Biochemist: The target is a GYD domain protein from Thiodiazotropha, or possibly one domain of it: MSMHITLVNFTDQGIRNVKESPDRYEAFKVLAEQMGLTVMGVYYTVGHYDMVVILEGSDEAATAALLKVGSLGNIRTETMRAYSVEGMRKLVENL

The starting binder is an antibody Fv: VH: EVQLVESGGGLVQPGGSLRLSCAASGFTLSNAMMHWVRQAPGKGLEWVAYIIAALGLTDYADSVKGRFTISADTSKNTAYLQMNSLRAEDTAVYYCSRFHYGPESNTLIDYWGQGTLVTVSS VL: DIQMTQSPSSLSASVGDRVTITCRASQAISDYLAWYQQKPGKAPKLLIYAASNLASGVPSRFSGSGSGTDFTLTISSLQPEDFATYYCQSYLYYLTFGQGTKVEIK

In silico complex, binder last:
Amino acid sequence: MSMHITLVNFTDQGIRNVKESPDRYEAFKVLAEQMGLTVMGVYYTVGHYDMVVILEGSDEAATAALLKVGSLGNIRTETMRAYSVEGMRKLVENL
Amino acid sequence: EVQLVESGGGLVQPGGSLRLSCAASGFTLSNAMMHWVRQAPGKGLEWVAYIIAALGLTDYADSVKGRFTISADTSKNTAYLQMNSLRAEDTAVYYCSRFHYGPESNTLIDYWGQGTLVTVSS
Amino acid sequence: DIQMTQSPSSLSASVGDRVTITCRASQAISDYLAWYQQKPGKAPKLLIYAASNLASGVPSRFSGSGSGTDFTLTISSLQPEDFATYYCQSYLYYLTFGQGTKVEIK
Repeated sequence: MSMHITLVNFTDQGIRNVKESPDRYEAFKVLAEQMGLTVMGVYYTVGHYDMVVILEGSDEAATAALLKVGSLGNIRTETMRAYSVEGMRKLVENL
Repeated sequence: EVQLVESGGGLVQPGGSLRLSCAASGFTLSNAMMHWVRQAPGKGLEWVAYIIAALGLTDYADSVKGRFTISADTSKNTAYLQMNSLRAEDTAVYYCSRFHYGPESNTLIDYWGQGTLVTVSS
Repeated sequence: DIQMTQSPSSLSASVGDRVTITCRASQAISDYLAWYQQKPGKAPKLLIYAASNLASGVPSRFSGSGSGTDFTLTISSLQPEDFATYYCQSYLYYLTFGQGTKVEIK
């Protein structure tokens, strides 16, 4: 299973309805698990991005889940494949 | 504190319709993934449908697709299963359910109603 | 679509026995597998999720193992209250139950 770090921005609709965001996250967590994803962490942030979500699961599942929630018009996302230090150690072991 | 109460079951003829209700308390239903699961007498469990009202998402088992509609009324904190074109094989106890991660242990907790019996008989 | 096959369909055991129930998925489901207990006239109750994690309030005599297509529920020392029917369920993409295993106490 792959690790994903998803950077989230609220759209205009999303920020106007930001009080609903924690509850929408709870529903997303349940949906994500049904789609074969594990939510490893979620944080609301201040700065260029509004949330960071850390997911473990297939690329296909992560993309599908984010498209489902994004289609509601509250968020836009940018997702990065990520590796732990241990994962990177294994990747470089035979260089 | 979390409770789910099903209602609306009964005897109906083939081709008929019924609407089941799942009244929820102790949480905001529209933000949960709500399921309907059924069990024919003496048989195993069969998933029927889910709804996440806040996300506008629903899905159905192939056996009921096109005949059953799951919905929610946020003002009543209630989910519904509209069952049309009922067949004998739809005879079952219908449960609504919800799954939730507990805040203290972060372990999964399940909530189920008591079930409501639907009998489709000529 | 994913089909779930349980074995055995039923079994009889004595209090204190180790009981093992197996479940096979028709295609790989990683660890997205749950086990449920259902007593007569009652709603199901979640025992295990993610193949091996105990649900809240479930006694430690219950354990689950497996990944991919082959999964096992074990009751290490059967108790009188464990008389029930047990179901596995895949929750990857679709929610599919196995046909059930009835555990009878001699």

What is the site like?

Structural biologist: It is mostly helical, spanning target Asp23 to Met35 plus Lys68, Val69 and Leu72, with a loop and strand from Gly36 to Val39. H: and L: mark the antibody's heavy and light chains, each numbered sequentially; unprefixed residues are the target's. All structures and binding changes here are computed from modelled interfaces, not measured. The starting antibody has no reliable placement on the target.

Biochemist: What does H:E104L do in CDR-H3?

Structural biologist: It gives a predicted loss. Leucine replaces a negative charge with a hydrophobic group, but neither version docks convincingly, so contacts cannot explain the difference. The starting design stays.

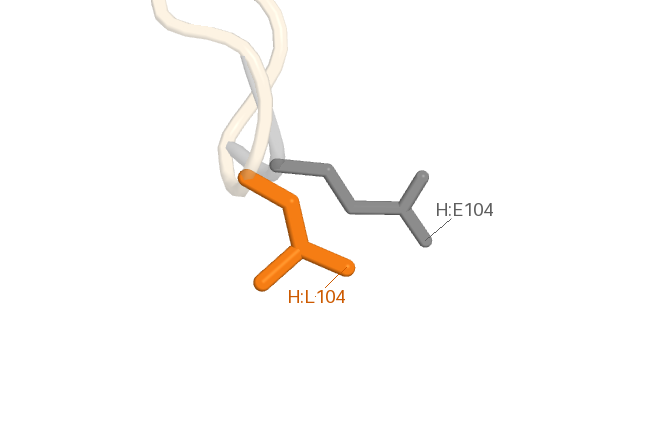
H:E104L, with the old binder laid onto the new pose and no target residue near enough to draw; close-ups show old side chains in gray, new ones in orange and target residues in blue. Here and below, any dashes link polar atoms that lie close in one sampled model; a bond that most other predictions lack is treated as absent in the text.

Biochemist: And H:Y50I, in CDR-H2?

Structural biologist: Predicted binding is greatly improved, making this the best design so far. The antibody now has a credible pose, although H:Ile50 itself makes no consistent contact. Perhaps the long tyrosine side chain keeps neighboring residues from settling against the target.

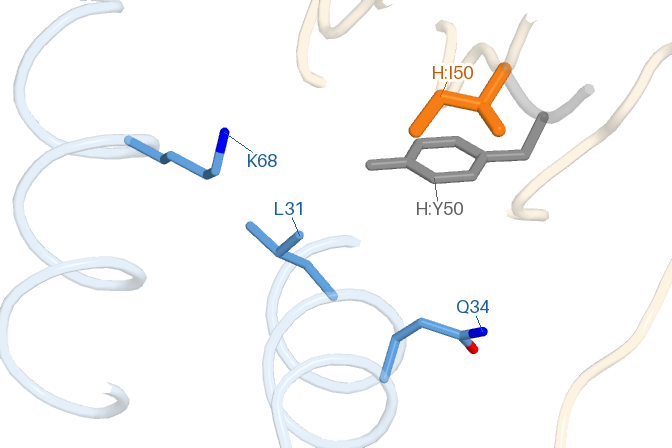
H:Y50I with target Leu31, Gln34 and Lys68.

Biochemist: What about L:Y93D, in CDR-L3?

Structural biologist: Predicted binding is essentially unchanged, and the mutation is not kept. Aspartate preserves the backbone-to-backbone hydrogen bond with Gln34, which needs no particular side chain. The tyrosine's packing against Met35 goes, as does that of H:Met33 against Leu31, apparently at little cost in this design.

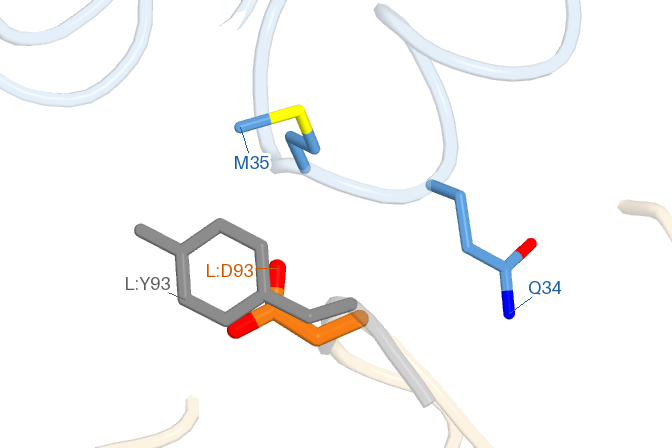
L:Y93D with target Gln34 and Met35.

Biochemist: How does H:L55F fare in CDR-H2?

Structural biologist: That is a large predicted loss. H:Leu55 rests on a hydrophobic patch formed by Ala27, Leu31, Val69 and Leu72. Phenylalanine reaches Phe28 but gives up Leu31. Both side chains are nonpolar, so the broad, rigid ring probably has the wrong shape for the patch. Leucine stays.

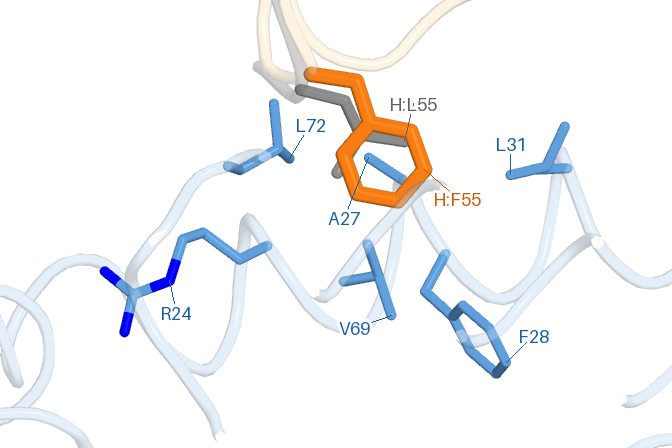
H:L55F with target Arg24, Ala27, Phe28, Leu31, Val69 and Leu72.

Biochemist: And L:L95F, in CDR-L3?

Structural biologist: Predicted binding is sharply reduced, so it is dropped. L:Leu95 only grazes Gln34, yet with phenylalanine the complex no longer docks reliably. So faint a contact hardly explains that; leucine may instead help shape the antibody's own binding surface.

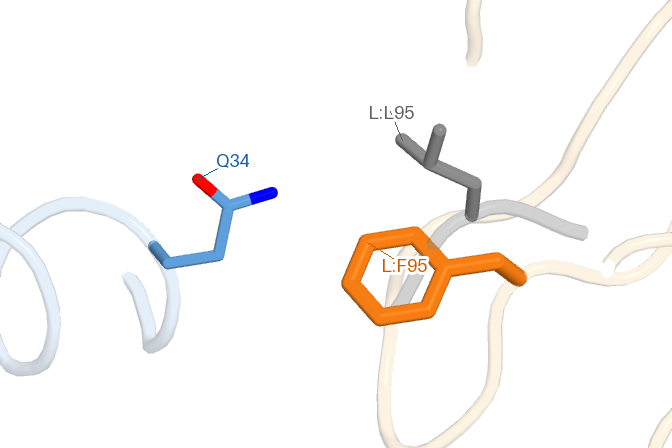
L:L95F laid onto the earlier design's pose, with target Gln34.

Biochemist: What happens with L:Y91M in the same loop?

Structural biologist: It brings a large predicted loss and is discarded. L:Tyr91 hydrogen-bonds to Gln34 through its backbone, which methionine could also do in principle, but the pose becomes uncertain. The aromatic ring may help hold that backbone in position.

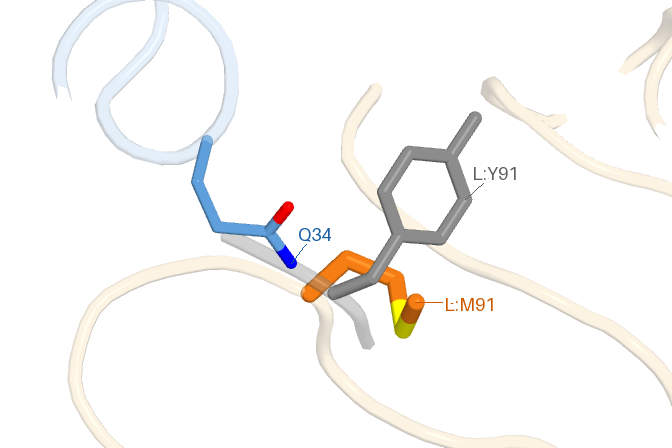
L:Y91M laid onto the earlier design's pose, with target Gln34.

Biochemist: And L:Y91F at that position?

Structural biologist: Again the predicted loss is large, and tyrosine stays. Only a hydroxyl is removed, but the antibody shifts and residue L:91 loses its bond to Gln34. H:Met33 also leaves Leu31, and L:Tyr93 leaves Met35. Why so small a change moves the pose is unclear.

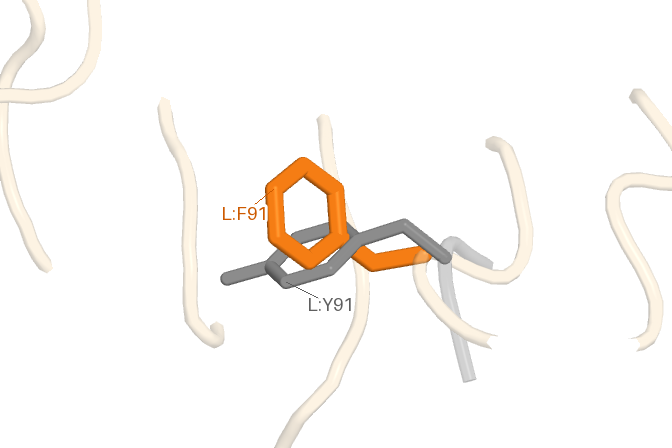
L:Y91F, with the old binder laid onto the new pose and no target residue near enough to draw.

Biochemist: What does H:I52N do in CDR-H2?

Structural biologist: Predicted binding is much reduced, so isoleucine remains. H:Ile52 lies against Ala27 and Leu31, and with asparagine there is no dependable pose. A polar amide is probably a poor cover for these nonpolar side chains, which offer it no hydrogen-bond partner.

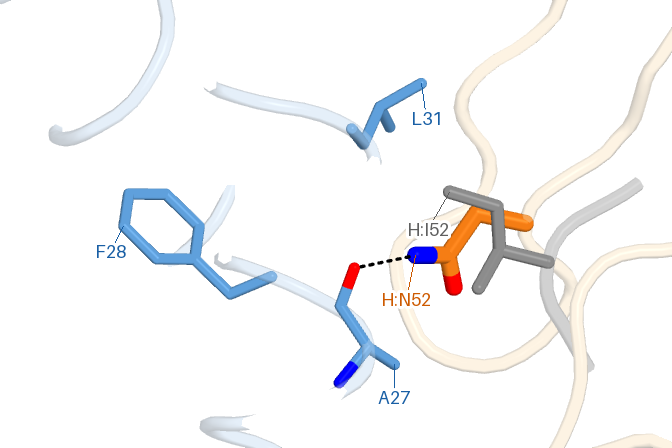
H:I52N with target Ala27, Phe28 and Leu31.

Biochemist: How about H:N31T, in CDR-H1?

Structural biologist: There is a predicted gain, and this becomes the best design so far. Asparagine only brushes Asp23, Glu26, Ala27 and Val30, whereas threonine sits firmly against Asp23 and Glu26. Its compact, branched side chain seems to fit the helix surface more closely while remaining polar enough for acidic neighbors.

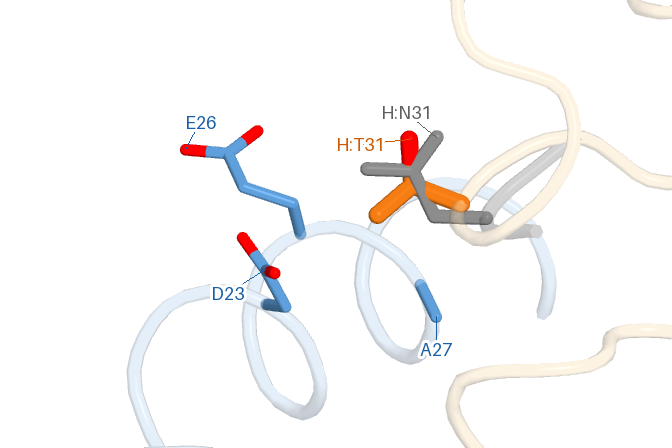
H:N31T with target Asp23, Glu26 and Ala27.

Biochemist: What does L:Y91F do now that H:Thr31 is present?

Structural biologist: Predicted binding is about the same, and the best design so far stands. This time phenylalanine keeps the backbone hydrogen bond to Gln34, so the hydroxyl is dispensable here. H:Thr31 may steady the pose enough to tolerate a change that previously displaced it.

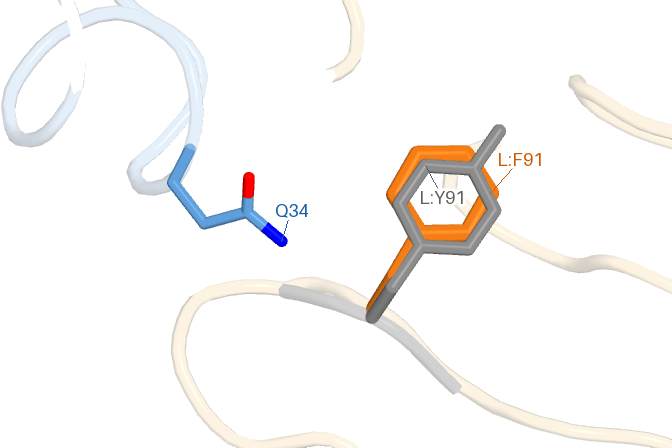
L:Y91F with target Gln34.

Biochemist: What about H:S30N/I50H/G102D together with L:Y91F?

Structural biologist: Predicted binding is improved, and all four mutations enter the best design so far. In CDR-H3, H:Gly102 only skims Glu33, while aspartate forms a salt bridge with Lys29, though it also lies near the like-charged Glu33. H:Asn30 lightly meets Asp23, where serine had no regular contact. H:His50, like isoleucine, has no lasting partner, L:Phe91 keeps its bond to Gln34, and H:Thr31 adds packing against Ala27. The salt bridge is a tempting explanation, but this mutant cannot assign the gain to any one mutation.

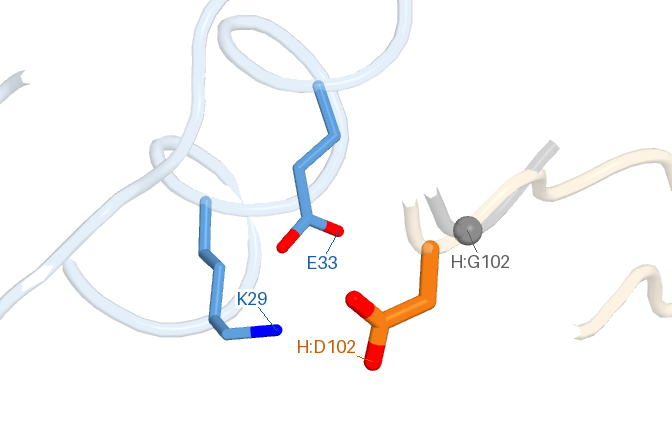
H:G102D with target Lys29 and Glu33.

Biochemist: And L:L95A?

Structural biologist: The result is a large predicted loss, with no trustworthy pose, so leucine is retained. Its contact with Gln34 is still marginal. Since both a larger and a smaller side chain fare badly, I infer that leucine fills a closely fitted space supporting the loop.

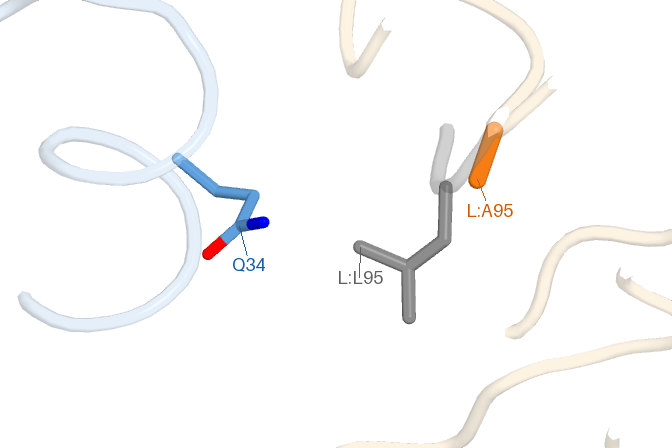
L:L95A laid onto the earlier design's pose, with target Gln34.

Biochemist: How does H:L55I compare?

Structural biologist: It leaves predicted binding roughly unchanged and is not adopted. Leucine now contacts Arg24, Ala27, Leu31, Val69 and Leu72. Isoleucine keeps Arg24, Ala27 and Leu72 but loses the others, and H:Thr31 slips off Ala27. An aliphatic side chain of the same size seems sufficient even without every contact.

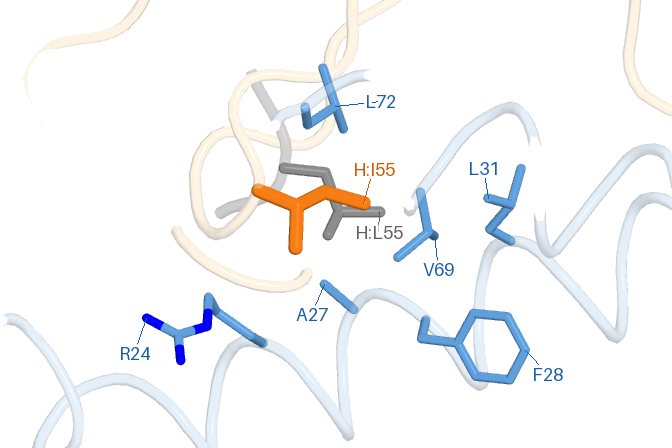
H:L55I with target Arg24, Ala27, Phe28, Leu31, Val69 and Leu72.

Biochemist: What does H:Y101H do in CDR-H3?

Structural biologist: Predicted binding falls steeply, and tyrosine stays. H:Tyr101 has only glancing contact with Glu33 and Gln34, yet the smaller, more polar histidine leaves the docking unresolved. Those contacts do not account for the loss; the tyrosine may brace the loop.

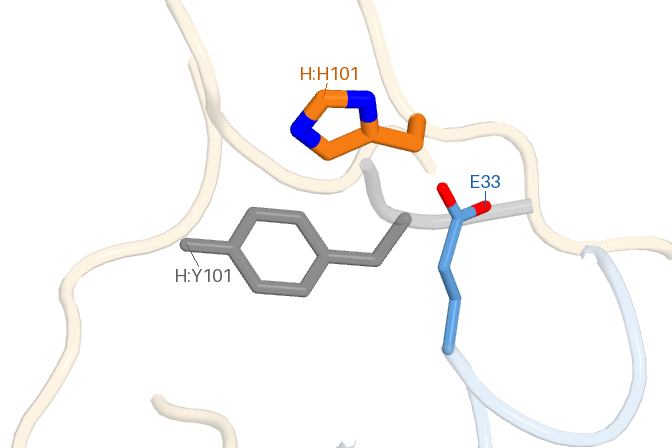
H:Y101H with target Glu33.

Biochemist: What about H:N30P/H100K/D102S with L:Y93M?

Structural biologist: Together they give a large predicted loss, and none is kept. Beforehand, H:Asn30 grazes Asp23, H:His100 rests on Val30 and hydrogen-bonds to Glu33, and H:Asp102 pairs with Lys29. L:Tyr93 lies against Leu31, Met35 and Lys68, with a hydrogen bond to Lys68 and its backbone bond to Gln34. The mutant has no clear pose. Proline restricts the backbone, two rings disappear and serine cannot form a salt bridge, but their effects cannot be separated.

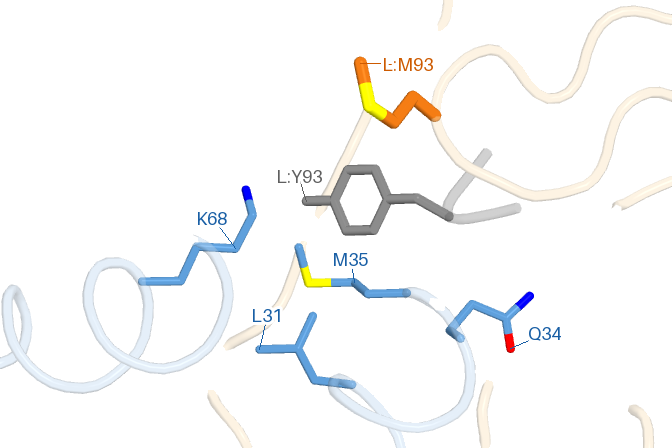
L:Y93M laid onto the earlier design's pose, with target Leu31, Gln34, Met35 and Lys68.

Biochemist: And H:I52S/L55V/H100Y/D102N?

Structural biologist: Predicted binding is reduced, so the set is dropped. H:Ser52 loses Leu31 and only brushes Ala27, while H:Val55 retains Ala27 alone. H:Asn102 trades the salt bridge for faint contact with Lys29 and Glu33, and H:Thr31 leaves Ala27. On the other hand, H:Tyr100 hydrogen-bonds to Lys29 and Glu33 and lies against Val30 and Glu33, H:Ala54 meets Asp23, and H:Glu104 meets Thr38. Thinner coverage of the hydrophobic patch plausibly outweighs these additions, though no mutation is isolated.

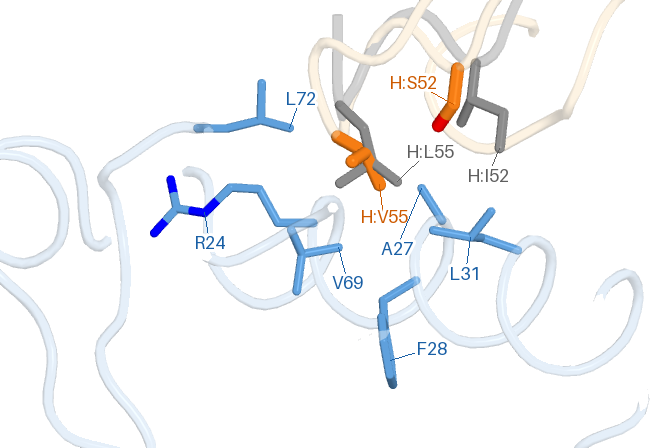
H:I52S/L55V with target Arg24, Ala27, Phe28, Leu31, Val69 and Leu72.

Biochemist: What does L:Y93D do in the present design?

Structural biologist: Here it causes a large predicted loss and is rejected. Aspartate might seem a natural partner for Lys68, but no convincing pose remains. When this mutation was neutral, the tyrosine side chain contacted only Met35; now it also engages Leu31 and Lys68. The ring has probably become more important as its contacts have grown.

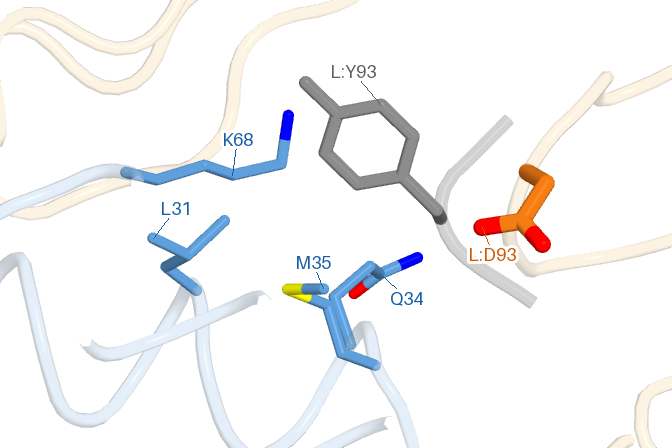
L:Y93D laid onto the earlier design's pose, with target Leu31, Gln34, Met35 and Lys68.

Biochemist: And H:D102N alone?

Structural biologist: There is no appreciable change in predicted binding, and aspartate stays. Asparagine gives up the Lys29 salt bridge and only skims Lys29 and Glu33, but it also removes the like-charge pairing with Glu33. Attraction and repulsion may roughly cancel, which argues against crediting the salt bridge for the earlier gain.

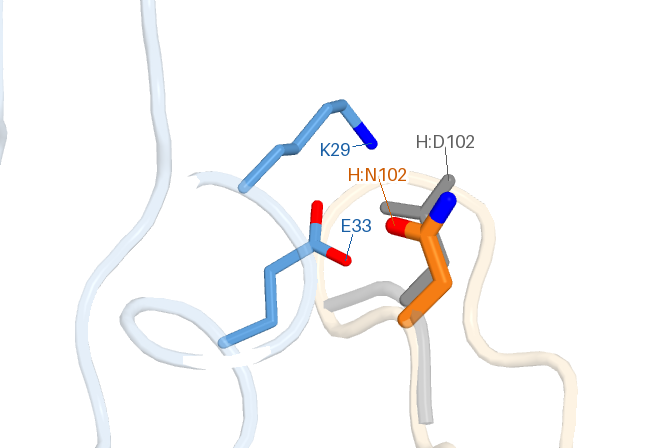
H:D102N with target Lys29 and Glu33.

Biochemist: Which design comes out best overall?

Structural biologist: The one carrying H:S30N/N31T/Y50H/G102D and L:Y91F. It has a confidently modelled interface and a large predicted gain over the start.

Its sequence is: VH: EVQLVESGGGLVQPGGSLRLSCAASGFTLNTAMMHWVRQAPGKGLEWVAHIIAALGLTDYADSVKGRFTISADTSKNTAYLQMNSLRAEDTAVYYCSRFHYDPESNTLIDYWGQGTLVTVSS VL: DIQMTQSPSSLSASVGDRVTITCRASQAISDYLAWYQQKPGKAPKLLIYAASNLASGVPSRFSGSGSGTDFTLTISSLQPEDFATYYCQSFLYYLTFGQGTKVEIK

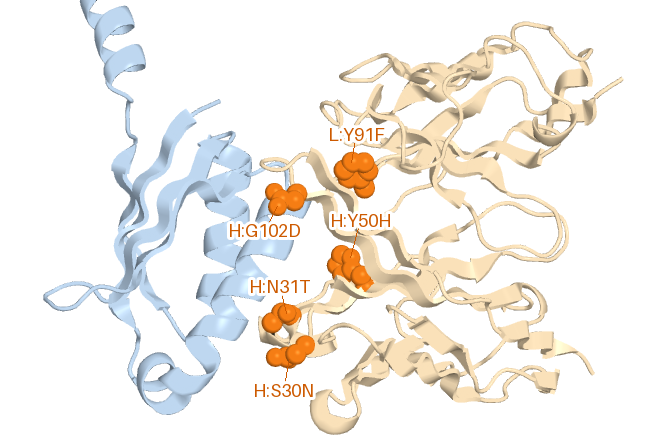
The whole final complex, with the target in pale blue, the binder in pale orange and side chains that differ from the start as orange spheres.

Biochemist: So what does this target want from a binder?

Structural biologist: The predictions favor aliphatic cover for the patch formed by Ala27, Leu31, Val69 and Leu72: isoleucine at H:52 and leucine or isoleucine at H:55, with H:Met33 and H:Leu57 also meeting Leu31. They favor threonine at H:31 beside Asp23 and Glu26, and isoleucine or histidine over tyrosine at H:50.

Around the helix's far end, CDR-L3 makes backbone hydrogen bonds to Gln34, with an aromatic residue preferred at L:91 and tyrosine at L:93 spanning Leu31, Met35 and Lys68. L:Leu92 covers Met35, L:Tyr32 bonds to the Glu33 backbone, and H:His100 and H:Pro103 also engage Glu33, though none of these was varied alone. At H:102, aspartate and asparagine serve about equally.

The predictions disfavor asparagine at H:52, phenylalanine at H:55, methionine at L:91 and aspartate at L:93 once its tyrosine is fully engaged. They also favor leaving L:Leu95 and H:Tyr101 alone, however slight their contact with the target appears.